The site on this DUF6438 domain-containing protein from Schleiferiaceae posed a problem of mixed chemistry. Valines, leucines and prolines lay among charged and polar side chains, so a binder had to cover nonpolar surface without leaving a charge stranded. The starting design was a helical minibinder of 83 residues. All structures and binding effects described here, however plausible, were computed rather than measured.

Target sequence: MKNFQKLTIIALLAAFSACKSTSNTTARALKGNKPFVISLERTPCFGTCPVYKVSIHSDGKIEYSGKDFANPKGEYETYIPLTEVEVLRKAIIEANFVNLADTYDNMYISDLPSVITTLTVEGKQVKSIKNRYNPPPQLVKLEVLIDNIWRKELEVKE

Starting binder sequence: MKKELEEFVKELEKNYDNFEEIIERYKDSPFLRELMTSFLHDRRGFASYKEAEENAEEYLKKNYEIYKKSFLNYAKGYLEALQ

Backbone model:
């Protein structure tokens, strides 16, 4: 029974992975120009951590909500060219975002804010990552890219 | 600037446990200042780039045992995002 179940599970995974891109689950999730939203949220800390949430939609819409210490504060909506959306889509796939860990943390370190990055495809959440400590470089790249995109449009220069 | 950041990241990776020595070697470099400023602004609770820049070197030196791995991963990801 167990050996048959293991073989059946492997065979089913192989059947579901019948495309040439079987090593990248994120590329499969975004296949066929499926609409997506990627959001990034920064949580409070005991210091002056910016608190905000931004959502970037595959149609180019950006929705931003800034709270404590955020630049800007308040609610904003803007649009970016689809060429920038394609840069973002490529970065999500290159990170293999869906296959990353659900959390990056160290329970012995207090007072750090989290960066919560969430991918929604066709209205359904497919992955959310809570990053408080020591994320892998490919997640950092994606987080920085998301921030660069909305900051270019909305951040007030100092 | 990207090439200088690449060289810094390679040096940091090679001398991972000597973070304070590496920071001292590059302390006057604009590329290290930018990277440290971005790290503090994005990750350590400094609300403005000016505040982050003013505190970056001291904060990282005092806390490097806790944050050296996280800073290296940040530096790698930041460098790749510049493309």

## Mutant 1: positions 45, 47, 73 and 77

The edits were glycine 45 to isoleucine, alanine 47 to lysine, asparagine 73 to aspartate and glycine 77 to valine. Under this variant, interaction with the target was predicted to be strongly disfavoured, and no reliable complex emerged. In the starting design, the loop residue Gly45 had made a backbone hydrogen bond to target Thr48, and Asn73 had hydrogen-bonded to target Asn134 and Pro135. Ala47 and Gly77 had only grazed the target. No single edit could be blamed.

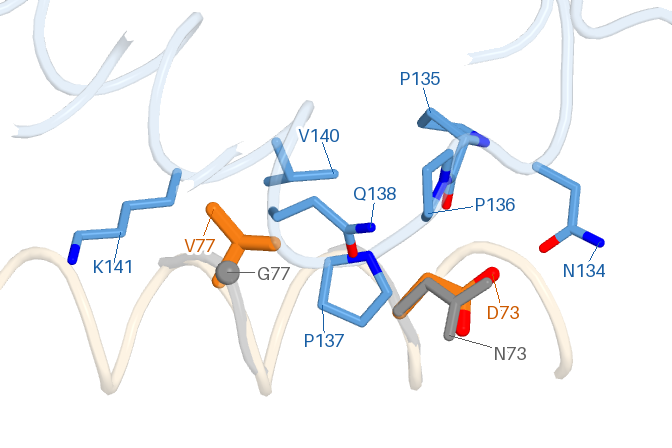
Asparagine 73 to aspartate and glycine 77 to valine, overlaid on the earlier pose near target Asn134, Pro135 and Pro137, with old side chains gray, new ones orange and target residues blue. The close-ups each come from a single predicted structure, whose polar contacts are dashed; the discussion ignores those that don't recur across predictions.

## Mutant 2: position 81

The alanine 81 to valine form of the binder gripped the target less tightly in the prediction. Both side chains, on helix 4, rested against target Lys141 and Val144, so the contacts did not explain the loss. Valine's branched side chain may have crowded the site, or suited the helix less well.

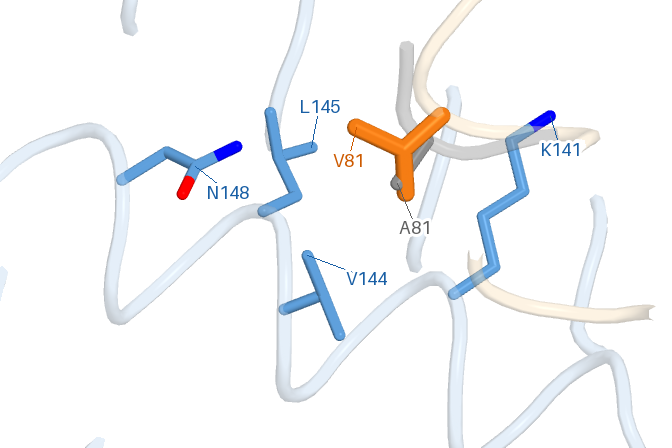
Alanine 81 to valine, beside target Lys141 and Val144.

## Mutant 3: positions 41, 48, 70 and 77

With serine 48 to lysine, and histidine 41, serine 70 and glycine 77 each to glutamine, the binder was expected to bind far less avidly. It could not be placed with confidence. Ser70 had packed against target Asn134, whereas the other three had made only glancing contacts. Enlarging the two small helix 4 residues may have forced the surfaces apart, but the effects were not separable.

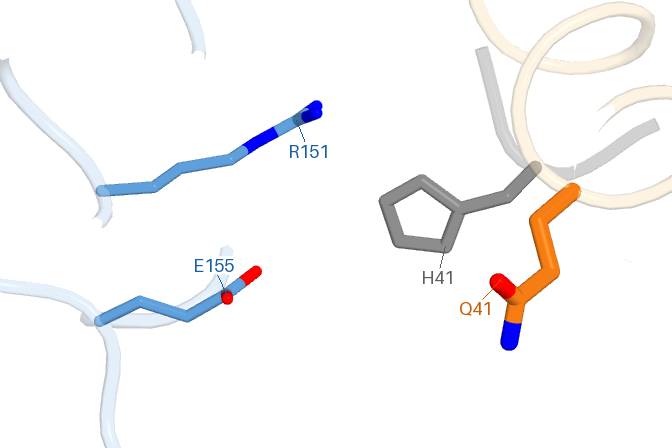
Histidine 41 to glutamine, overlaid on the earlier pose near target Arg151 and Glu155.

## Mutant 4: position 77

Under the glycine 77 to tryptophan variant, the modelled interaction was strongly disfavoured, with no dependable pose. Gly77 had lightly touched target Pro137, Val140 and Lys141. Such sparse contact can resemble an empty pocket, but here it probably meant that helix 4 lay too close to the target to admit an indole ring.

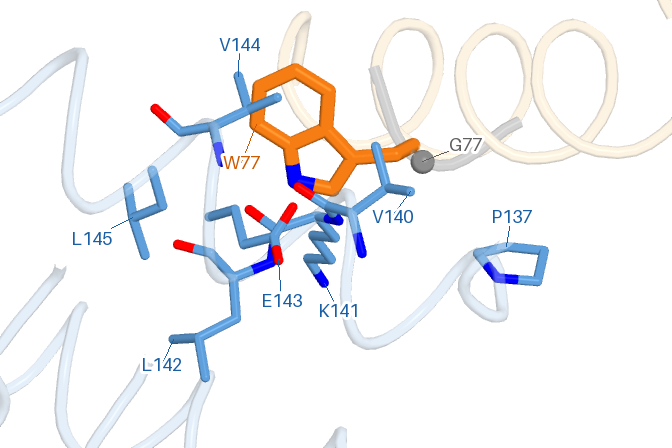
Glycine 77 to tryptophan, overlaid on the earlier pose near target Pro137, Val140 and Lys141.

## Mutant 5: position 44

The arginine 44 to isoleucine form was predicted to grip the target more tightly, and replaced the starting design as the current lead. Arg44, on helix 3, had packed against target Leu112, while isoleucine only brushed Cys49, Leu112 and Pro113. Closer packing therefore did not explain the gain. This largely nonpolar patch may simply have preferred a neighbour without a charge to keep hydrated.

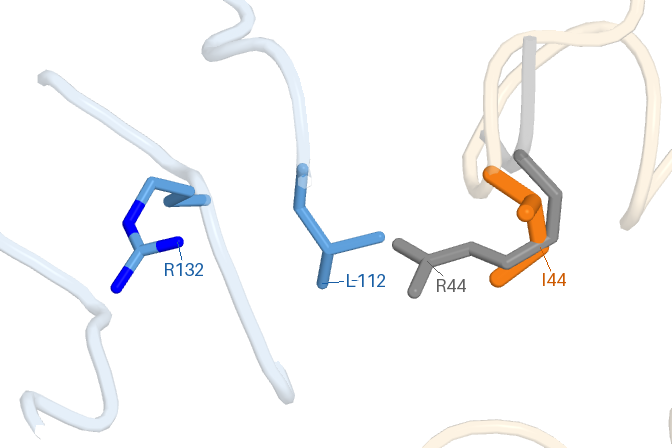
Arginine 44 to isoleucine, beside target Leu112 and Arg132.

## Mutant 6: positions 44, 46, 70 and 77

With isoleucine 44 to valine, phenylalanine 46 to alanine, serine 70 to methionine and glycine 77 to tyrosine, the binder was expected to bind far less avidly than the current lead. No trustworthy pose was found. Ser70 had fitted against target Tyr133 and Asn134, and Phe46 had grazed target Thr48. Given the tryptophan result, the ring at 77 was a likely culprit, although the other edits may have contributed.

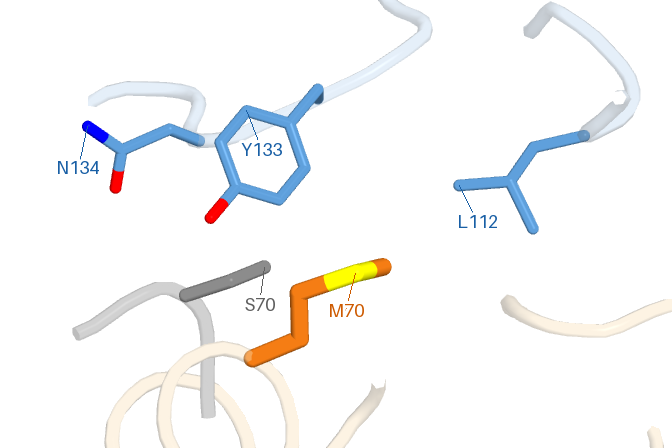
Serine 70 to methionine, beside target Leu112, Tyr133 and Asn134.

## Mutant 7: positions 22, 64, 66 and 67

The edits were isoleucine 22 to valine, tyrosine 64 to phenylalanine, isoleucine 66 to lysine and tyrosine 67 to lysine. Under this variant, the computed interaction was strongly disfavoured. Positions 22 and 64 made no lasting target contact before or after. Lys66 kept the backbone hydrogen bond to target Tyr133 but lost isoleucine's packing against Ile109. Tyr67 had lain against target Leu112 and Tyr133, whereas Lys67 merely skimmed Ile109 and Leu112. Trading hydrophobic cover for two charges was the likeliest cause.

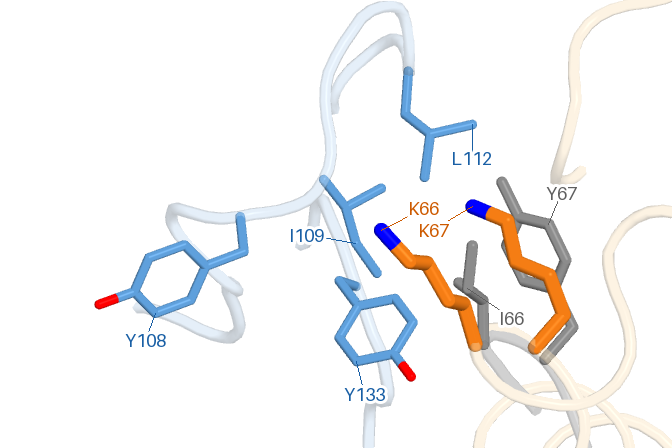
Isoleucine 66 and tyrosine 67 each to lysine, beside target Ile109, Leu112 and Tyr133.

## Mutant 8: positions 43, 70, 74 and 80

The form carrying arginine 43 to glutamate, serine 70 to alanine, tyrosine 74 to threonine and glutamate 80 to leucine was predicted to grip far less tightly, and its position on the target was uncertain. Arg43 had formed a salt bridge with target Glu143, so charge reversal may have introduced repulsion. Ser70, Tyr74 and Glu80 had packed against target Asn134, Val140 and Lys141, respectively, and any of those edits could have added to the loss.

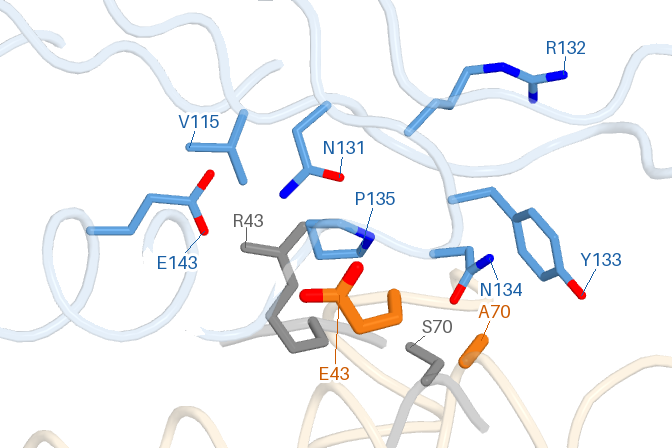
Arginine 43 to glutamate and serine 70 to alanine, near target Tyr133, Asn134 and Glu143.

## Mutant 9: position 42

With aspartate 42 to glutamate, the binder was expected to bind less avidly. Asp42, on helix 3, had made a salt bridge with target Arg151 and a backbone hydrogen bond to target Arg42, close to the like-charged Asp147. Glutamate kept all this and added a salt bridge to Arg42, but binder Tyr49 lost its hydrogen bond to target Glu155. The longer side chain may have shifted the local fit.

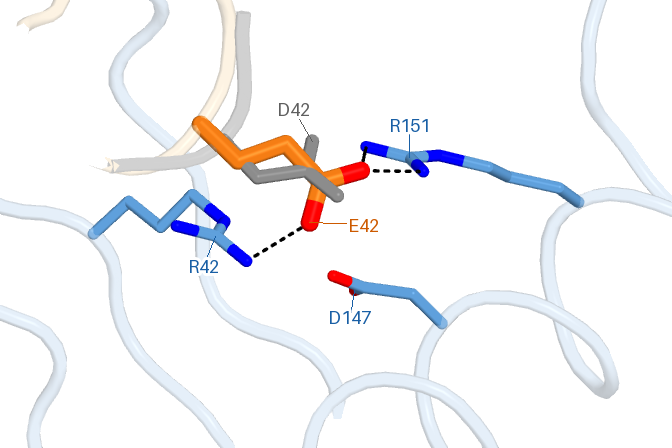
Aspartate 42 to glutamate, among target Arg42, Asp147 and Arg151.

## Mutant 10: position 42

Under the aspartate 42 to alanine variant, interaction was predicted to be disfavoured. The backbone hydrogen bond survived, but the Arg151 salt bridge disappeared. Binder Arg43 exchanged its salt bridge with target Glu143 for a hydrogen bond to the Arg132 backbone, and Tyr49 again released Glu155. Together, the two substitutions suggested that both the charge and the length of aspartate mattered.

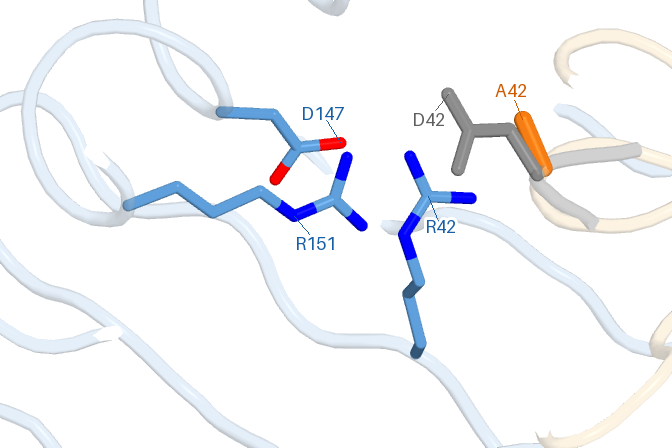
Aspartate 42 to alanine, among target Arg42, Asp147 and Arg151.

## Mutant 11: position 49

The tyrosine 49 to valine form gripped the target less tightly in the model. Tyr49, on helix 4, had packed against and hydrogen-bonded to target Glu155 and Glu158. Valine made no persistent contact, presumably being too short and lacking a polar tip. Binder Ser70 also lost its packing against target Tyr133.

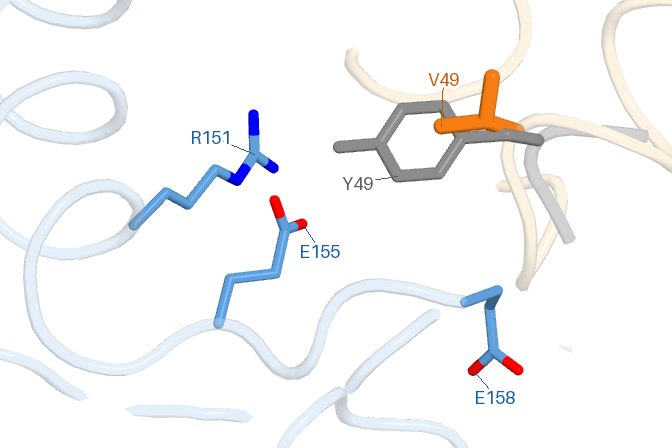
Tyrosine 49 to valine, near target Arg151, Glu155 and Glu158.

## Mutant 12: position 77

With glycine 77 to aspartate, the binder was expected to bind far less avidly, and no credible complex formed. Although target Lys141 offered a possible partner, the carboxylate would also have faced Pro137 and Val140. Since a small acid failed just as a large aromatic had, lack of room was the simplest shared explanation.

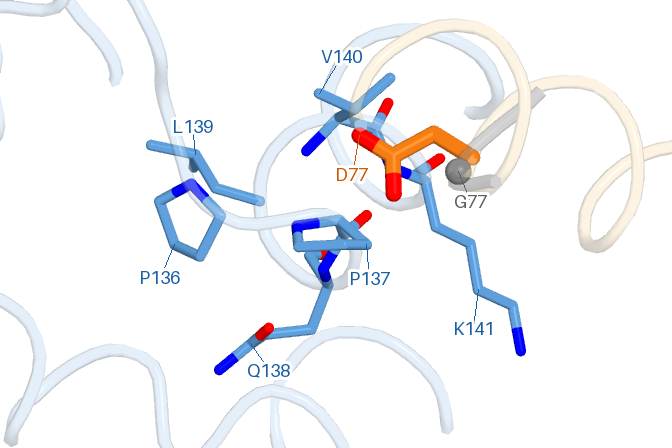
Glycine 77 to aspartate, overlaid on the earlier pose near target Pro137, Val140 and Lys141.

## Mutant 13: position 51

Under the glutamate 51 to lysine variant, the predicted interaction was essentially unaffected, and the edit was not retained. Glu51, on helix 4, had only grazed target Thr48, and lysine made no stable contact. Binder Ser70 lost its packing against target Tyr133 without evident cost. Position 51 was probably too peripheral for its charge to matter.

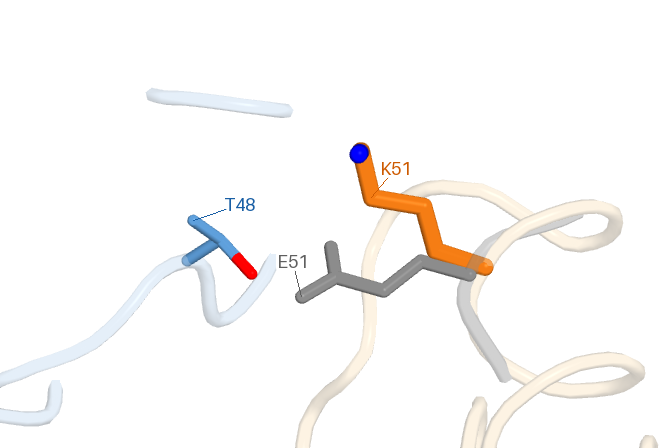
Glutamate 51 to lysine, near target Thr48.

## Mutant 14: position 47

The alanine 47 to proline form was computed to grip about as tightly as the current lead, which stayed in place. In that lead, Ala47 packed against target Thr48 and Pro50 and shared a backbone hydrogen bond with Thr48. Proline, which has no amide hydrogen, kept only the Thr48 packing. Either the lost contacts contributed little or a stiffer loop compensated.

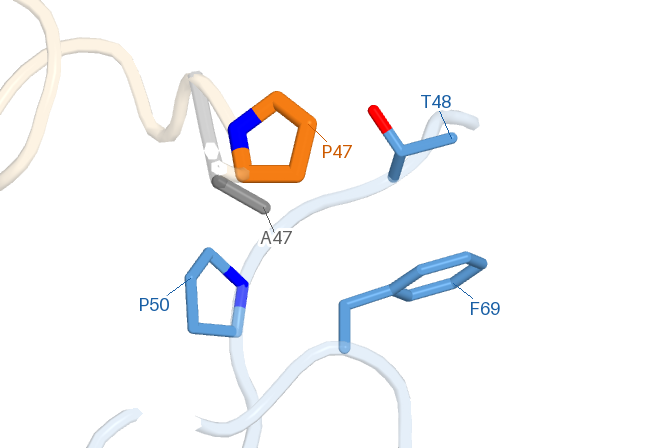
Alanine 47 to proline, beside target Thr48, Pro50 and Phe69.

## Mutant 15: positions 41, 43, 49 and 69

With histidine 41 to tyrosine, arginine 43 to glutamine, tyrosine 49 to lysine and lysine 69 to glutamate, the binder was expected to bind more avidly, and all four edits entered the current lead. Tyr41 packed against target Pro50 and Arg151, which histidine had only brushed. Gln43 gave up the Glu143 salt bridge but escaped the like charge of target Arg42, hydrogen-bonded to Asn131 and rested on Pro135. Lys49 reached target Glu155 with a salt bridge, despite the nearby positive Arg151. Glu69 lay against target Asn134, as lysine had. Elsewhere, binder Ala47 lost its hydrogen bond to target Thr48, and Tyr67 its packing against Leu112. No one edit could be credited with the gain.

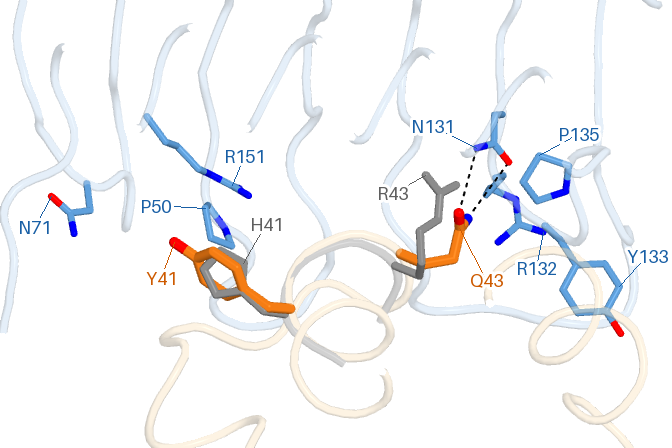
Histidine 41 to tyrosine and arginine 43 to glutamine, beside target Pro50, Asn131, Pro135 and Arg151.

## What the target wanted

The best design overall combined isoleucine 44 with the four edits of mutant 15. It was predicted to bind far better than the starting design, through a confidently modelled interface.

Final binder sequence: MKKELEEFVKELEKNYDNFEEIIERYKDSPFLRELMTSFLYDQIGFASKKEAEENAEEYLKKNYEIYKESFLNYAKGYLEALQ

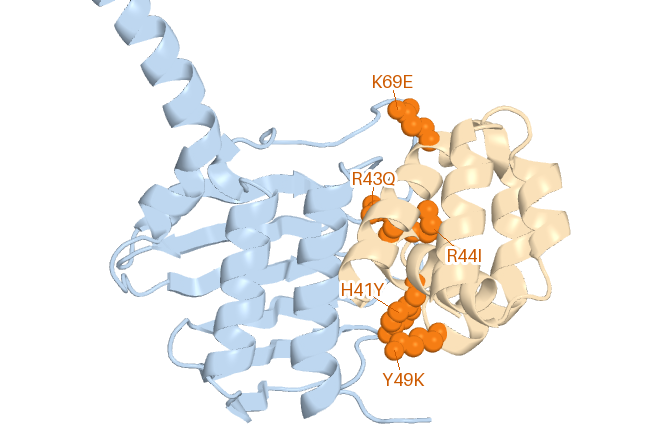
The final complex, with the target pale blue, the binder pale orange and side chains that differ from the start shown as orange spheres.

Along binder helix 4, the predictions favoured a close fit, with glycine at 77 and alanine at 81 facing the target helix that bears Pro137, Val140 and Val144. Tyr74 and Tyr78 covered those valines, while Ser70 and Asn73 hydrogen-bonded to target Asn134, although none of these four was tested alone. Beside target Ile109, Leu112 and Tyr133, hydrophobic or aromatic side chains at binder positions 44, 66 and 67 appeared to suit best.

On the charged side, the predictions favoured aspartate at binder position 42, paired with target Arg151, and a long, polar-tipped residue at 49 that could reach Glu155. Tyrosine 41, glutamine 43 and glutamate 69 were supported only as a group with lysine 49. Positions 47 and 51 tolerated the single edits tried. The changes to avoid, by these predictions, were added bulk at 77 or 81, charges against the hydrophobic patch, a longer or uncharged residue at 42, and a short nonpolar one at 49.